# Shaping a minibinder for a GIY-YIG domain-containing protein

The target was a GIY-YIG domain-containing protein from Desulfotomaculum copahuensis.

Target sequence: MSYIVWKPIAERPRAYVFLGCEKQKNEKRSIYLGATPERAAARLRKLIGINDEYFHLVTELYRGRPGRKPQKSDQEKVIRSLLRLKARYKDEYVQSILEKALSDLGNNVAL

Starting minibinder: GEEEEEEEEFAKKWRKILKTVFKVAMEILKHMPKEQREEVFEDLLELIALAAFNDPELAIKYLKELRQFYLELEEEEEEED

Structure prediction before any mutation:
Amino acid sequence: MSYIVWKPIAERPRAYVFLGCEKQKNEKRSIYLGATPERAAARLRKLIGINDEYFHLVTELYRGRPGRKPQKSDQEKVIRSLLRLKARYKDEYVQSILEKALSDLGNNVAL
Amino acid sequence: GEEEEEEEEFAKKWRKILKTVFKVAMEILKHMPKEQREEVFEDLLELIALAAFNDPELAIKYLKELRQFYLELEEEEEEED
């Protein structure tokens, strides 16, 4: 059974996954995923694909590492991600949804 | 003081951002044709994961809801013939 471990290395927790039913050999079978849940989830997706096991492990990733307070730069990351989606998907309806979302984010940050 | 008030205001703003991101993900996934749905689903999972980093329980809730919705869309398409 696969599971997640967050190792507290020098105040920088790092996520590892132990894959399969080979718990007896776990030192040789652990794979480093990353230092944040979102990066670790992306790495895990490349390793095992999108399936029930993936979602179970992603749930463990987020529950094992508490969130942090958002910063203004984090909003810019979300905006950039929305712009990437807008560039990737040219469907007219998707474009309108993304433009509305970008506008709402801008309006919601104003007083 | 003013720093506490500023933090509370930004936290309210961030919850609005997360709600907006989730609504966008659901609308896009619902709209996209079957041939693009898996690729779109992957992109939308990454968007939610990025936006929800600060609220693990809400992130898990939204990721599960999006996955359940994706599975329901796939099931409907498989019933055709």

Every structure and binding outcome described here was predicted by computation rather than measured.

## The binder's second loop and first helix

The first mutant, E46R/N54Q, had a negative predicted effect relative to the starting design. Binder Glu46 had only grazed target Ala42, and arginine found no lasting partner. Gln54 stayed against target Pro70, but neighboring binder Phe53 lost that proline, and binder Glu57 lost its salt bridge to target Arg63. The starting design remained the template, the best design so far and the basis for the next mutant.

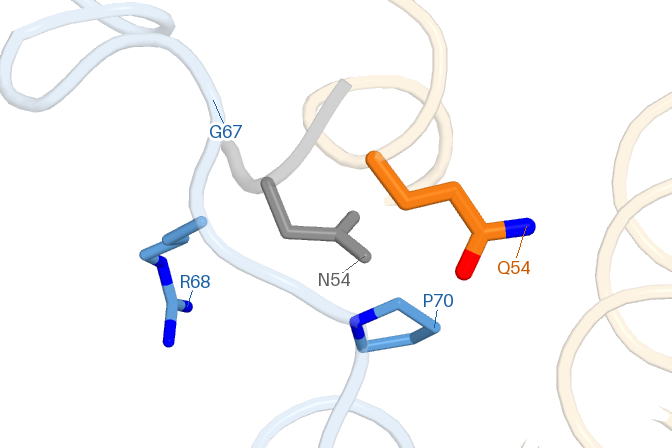
N54Q near target Gly67, Arg68 and Pro70, with the old side chain in gray, the new one in orange and target residues in blue. Here and below, any dashes link polar atoms that lie close in one sampled model; the discussion ignores those that don't recur across predictions.

With V24R/E39M, the modelled interface was about as good as before. Arg24 kept valine's contact with target Ile97, reached Lys100 and Ala101, and formed a salt bridge with Asp104, while Met39 settled against target Tyr89. Losses elsewhere, including binder Leu45 against target Phe55, may have offset these gains. Neither replacement was kept.

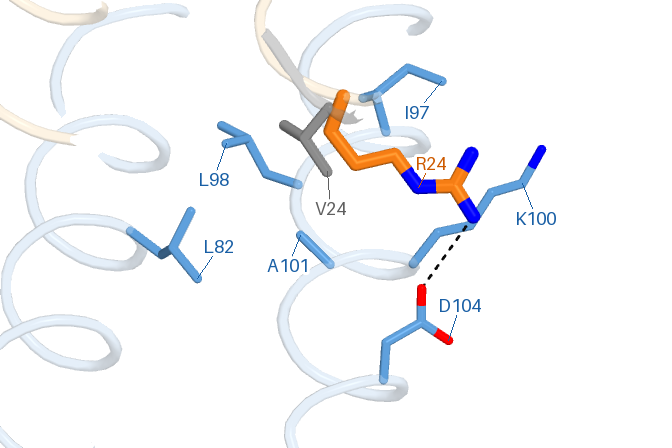
V24R beside target Ile97, Lys100, Ala101 and Asp104.

L44R/N54D/K64D was computed to be strongly unfavorable. The contacts explain little: Asp54 still met target Pro70, and Asp64 removed a positive charge near target Arg63. Leu44 had scarcely touched the target, so one possibility is that a charged arginine there disturbed the binder's own core.

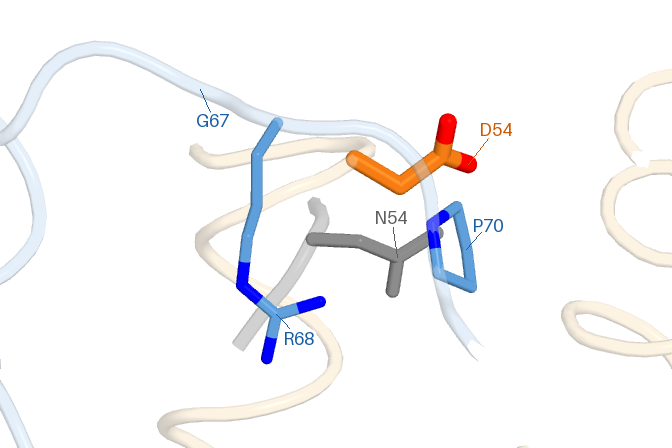
N54D beside target Gly67, Arg68 and Pro70.

The modelled interface deteriorated with K16D/F53A/R67I. The ring of Phe53, in the loop after the binder's second helix, had rested against target Arg68, Pro70 and Asp74, and alanine lost those contacts. Ile67 still touched target Phe55 but could not replace arginine's salt bridge to Asp52. Either loss could have mattered, whereas position 16 had little contact to lose.

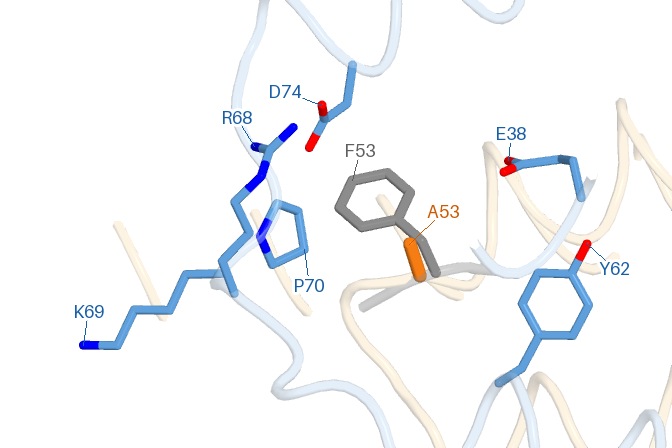
F53A with target Arg68, Pro70 and Asp74 nearby.

## The target surface from Leu85 to Leu98

For E27D/I28A, the predicted effect was negative. Both replacements shortened side chains on the binder's first helix. Ile28 had covered target Val94, Ile97 and Leu98, whereas alanine reached only Val94, and Asp27 lost glutamate's faint contact with target Tyr93 and Ile97. Thinner coverage of this patch may have hurt, though neither replacement can be blamed alone.

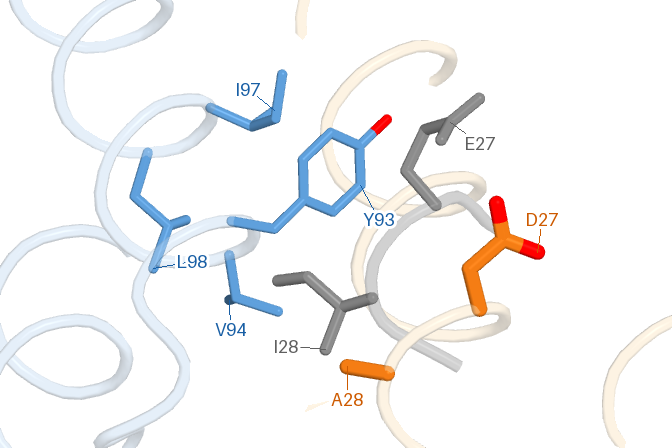
I28A and E27D facing target Tyr93, Val94, Ile97 and Leu98.

H31R/D43N was computed to be unfavorable. Arg31 turned a hydrogen bond with target Asp91 into a salt bridge. On the second helix, Asn43 preserved aspartate's hydrogen bond to target Tyr89 but, being neutral, gave up the salt bridge to Arg88. The new charge pair apparently did not make up for the losses.

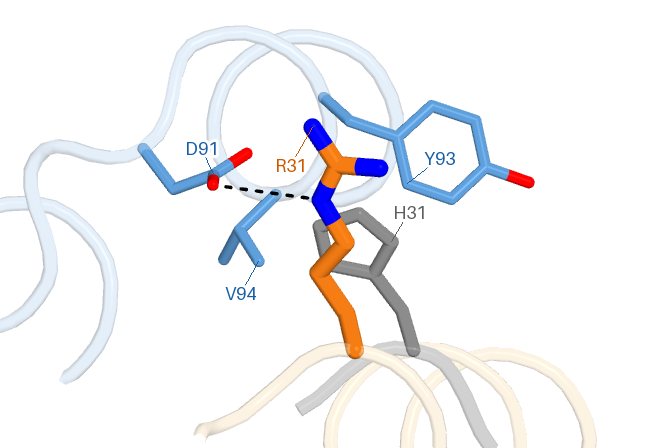
H31R beside target Asp91, Tyr93 and Val94.

## Around target Tyr62 and along the binder's helices

With E46N/L63M, the modelled interface improved. Both original residues had made only glancing contacts. Asn46 now lay against target Tyr62, and Met63, on the third helix, reached target Phe55 and Val58. Binder Ala49 and Leu50 also gained packing against Tyr62, suggesting that a neutral amide and a flexible nonpolar chain let this largely hydrophobic patch fit more closely. This mutant became the template.

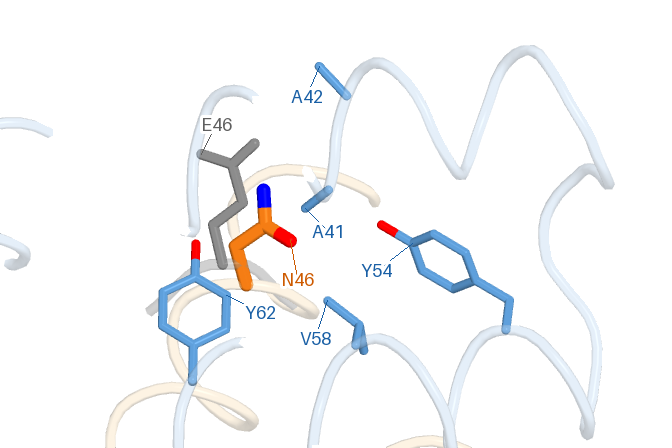
E46N among target Ala42, Val58 and Tyr62.

E39D/L50I had a negative predicted effect. In the new template, Glu39 formed a salt bridge with target Arg88, which the shorter aspartate failed to make. Ile50 retained leucine's contacts with target Tyr62, Lys77 and Val78, although binder Ala49 and Met63 both lost target Val58. The cost may have come from the missing charge pair or from this looser packing.

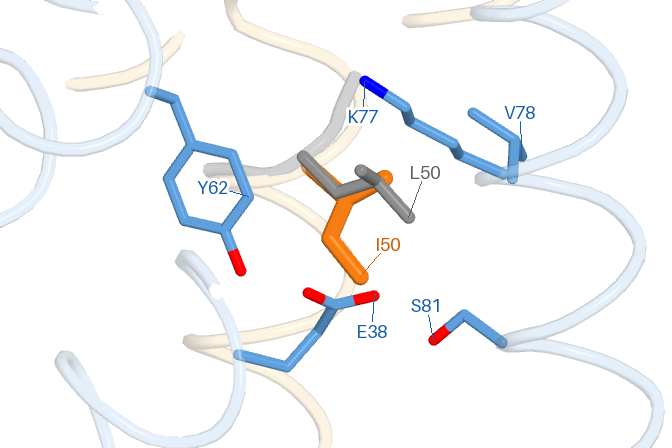
L50I against target Tyr62, Lys77 and Val78.

F10M/V24T/E42H was computed to be favorable. Met10 reached target Pro70, where Phe10 had by now no stable contact. Thr24 kept target Ile97 and added Ala101, and His42 exchanged a salt bridge to target Arg45 for a hydrogen bond. Added packing along the first helix is a plausible cause, but no replacement was isolated. All three were carried forward.

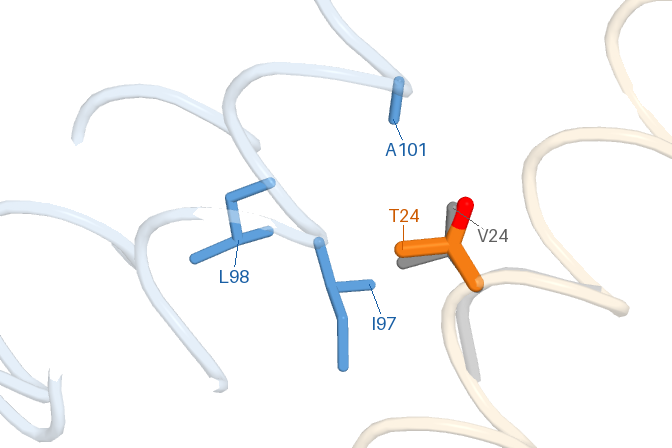
V24T near target Ile97, Leu98 and Ala101.

Under E27M/D43H/L45E, the modelled interface deteriorated. Met27 lost a hydrogen bond to target Tyr93, and His43 offered target Arg88 a hydrogen bond in place of a salt bridge. Glu45 paired with target Arg45 and Tyr54 but abandoned leucine's hydrophobic contacts with Ile50 and Phe55. Polar groups must shed water to pair up, so these new bonds may have been a poor trade.

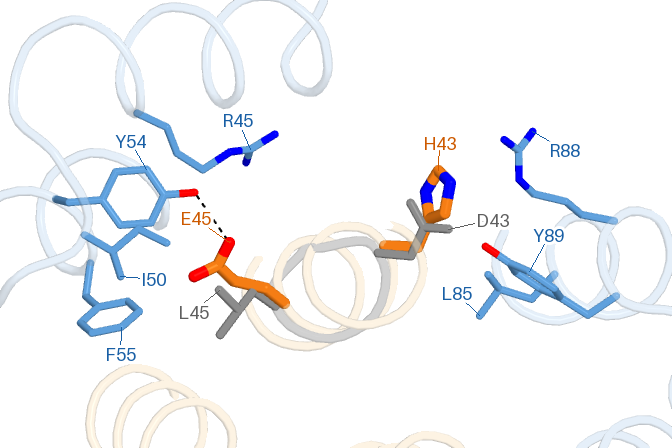
D43H and L45E with target Arg45, Ile50, Tyr54, Phe55, Arg88 and Tyr89.

## The binder's second helix and the loop beyond it

The predicted effect of W14M/L50T/F53E was strongly negative. Trp14 had spanned target Pro70, Asp74, Gln75 and Val78, but methionine touched only Asp74, and Thr50 lost target Tyr62. Glu53 formed salt bridges with target Arg68 and Lys77, yet lost Pro70 and placed its negative charge near Asp74. Reduced packing and repulsion probably outweighed the new pairs.

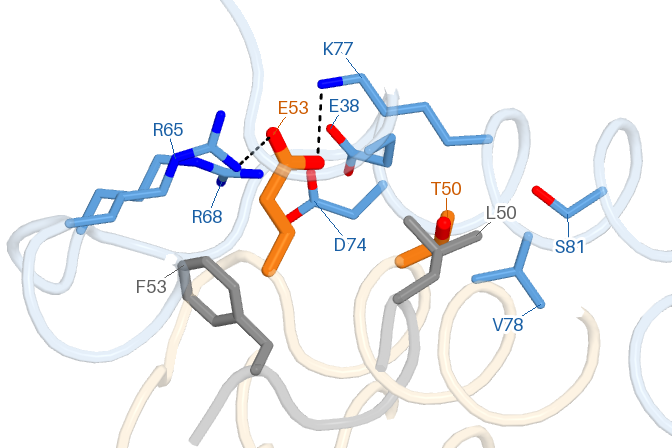
F53E and L50T near target Arg68, Asp74, Lys77 and Val78.

H31N/V40G/F53E was computed to be highly unfavorable. Glu53 again found salt bridges, now with target Arg65 and Arg68, and again lost the ring's packing against Pro70 and Asp74. That repetition suggests charge pairs were no substitute for phenylalanine. However, Asn31 also lost target Asp91, and glycine at position 40 may have destabilized the binder's second helix.

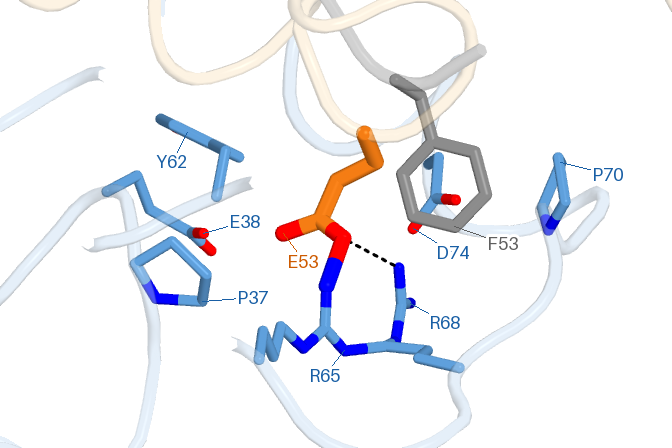
F53E among target Arg65, Arg68, Pro70 and Asp74.

With L47E/A49V/M63K, the modelled interface deteriorated sharply, and the binder shifted on the target. Glu47 traded leucine's contact with target Leu82 for salt bridges to Arg84 and Arg88. Val49 and Lys63 had no stable partners, where their predecessors had together covered target Phe55, Val58 and Tyr62. Putting charges into hydrophobic positions likely helped dislodge the binder.

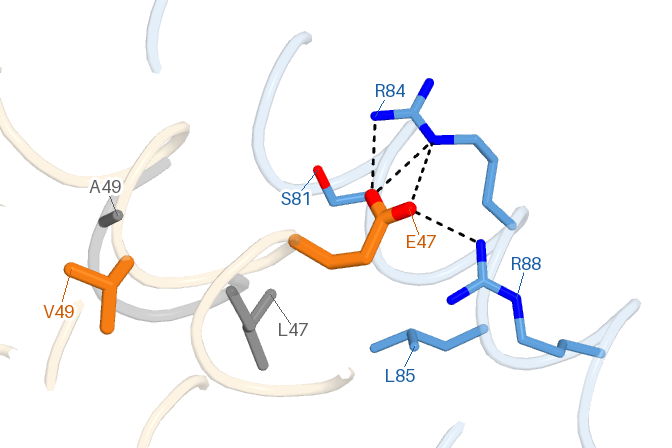
L47E and A49V, with the old binder laid onto the new pose, near target Ser81, Arg84, Leu85 and Arg88.

## The binder's first helix

T20L/I28A/N54S had a positive predicted effect and became the template. Thr20 had only brushed target Asp104, while the larger leucine lay against both Asp104 and Leu105. Ala28 and Ser54 kept only faint contacts, making Leu20 the likeliest contributor, though it was not tested alone. I28A had earlier appeared in an unfavorable mutant, a reminder that a combined outcome cannot be assigned to each replacement.

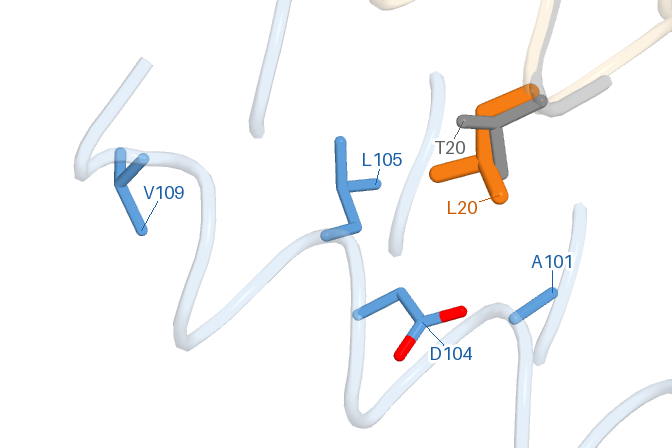
T20L beside target Ala101, Asp104, Leu105 and Val109.

W14H/I17V/Q36R was computed to be roughly neutral and was not kept. His14 swapped tryptophan's broad packing for a hydrogen bond to the backbone of target Gln71. Val17 picked up target Gln75 and Val78, perhaps compensating. Arg36, in the first loop, stayed against target Tyr89 despite the like charge of nearby Arg88.

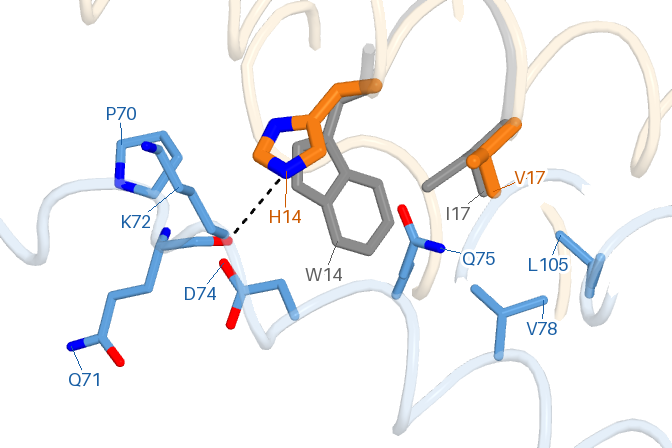
W14H and I17V facing target Pro70, Gln71, Asp74, Gln75, Val78 and Leu105.

## The target patch around Val58 and Tyr62

For E39R/A49M, the predicted effect was negative. Met49 added target Tyr54 to alanine's contacts with Val58 and Tyr62. Arg39 lay against target Arg88 and Tyr89 but lost a backbone hydrogen bond to the tyrosine, and binder His42 lost its hydrogen bond to target Arg45. Crowding at position 49 or adjacent positive charges could be responsible, but the contacts do not settle it.

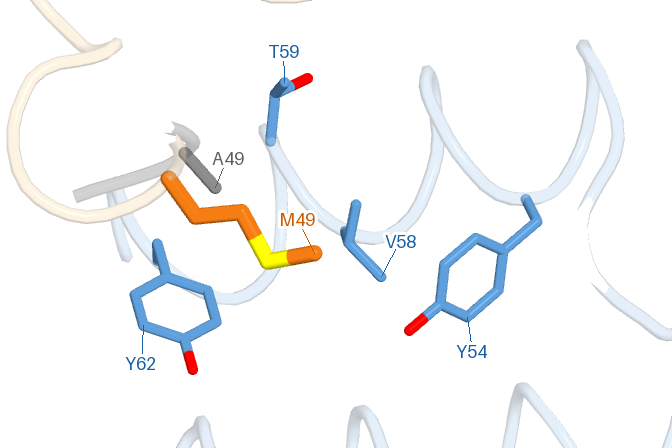
A49M among target Tyr54, Val58, Thr59 and Tyr62.

W14M/L50I/R67E left the modelled interface about level, and the template stayed. Met14 held only target Asp74, Ile50 kept leucine's partners, and Glu67 retained target Phe55 while losing a hydrogen bond to the target backbone at Ile50. This tolerance suggests that the earlier large decline with W14M owed more to its companions, L50T and F53E.

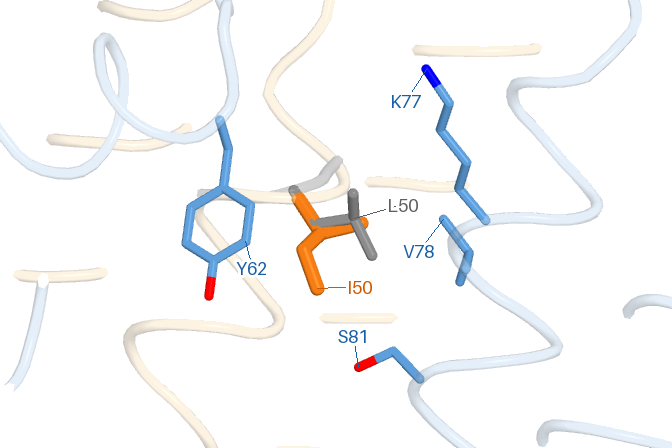
L50I beside target Tyr62, Lys77, Val78 and Ser81.

## The whole interface

The best design combined E46N/L63M, F10M/V24T/E42H and T20L/I28A/N54S. Its interface was predicted with confidence and computed to be far more favorable than that of the starting design.

Final minibinder: GEEEEEEEEMAKKWRKILKLVFKTAMEALKHMPKEQREEVFHDLLNLIALAAFSDPELAIKYMKELRQFYLELEEEEEEED

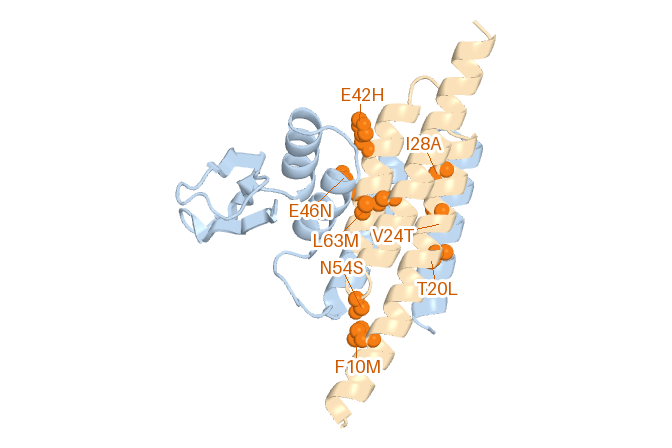
The final complex, with the target in pale blue, the binder in pale orange and side chains that differ from the start as orange spheres.

Because replacements always came in groups, the preferences at single positions are inferences. The predictions favored uncharged coverage of target Phe55, Val58 and Tyr62, supplied by binder Leu45, Asn46, a small Ala49, an aliphatic residue at 50 and a flexible Met63, with binder Leu47 against target Leu82. They also favored an aromatic ring at binder position 53, against target Pro70 and Asp74, and aspartate at 43, bonded to target Arg88 and Tyr89. Every mutant that replaced either of those two fared worse.

The binder's first helix was more forgiving. The favored designs placed Met10 by target Pro70, Leu20 by target Leu105 and Thr24 by target Ala101, while binder Trp14 and Ile28 were replaceable in some combinations. The predictions argued against charges at binder positions 44, 45, 47, 53 and 63, against extra bulk at 49, and above all against giving up hydrophobic packing in exchange for new salt bridges.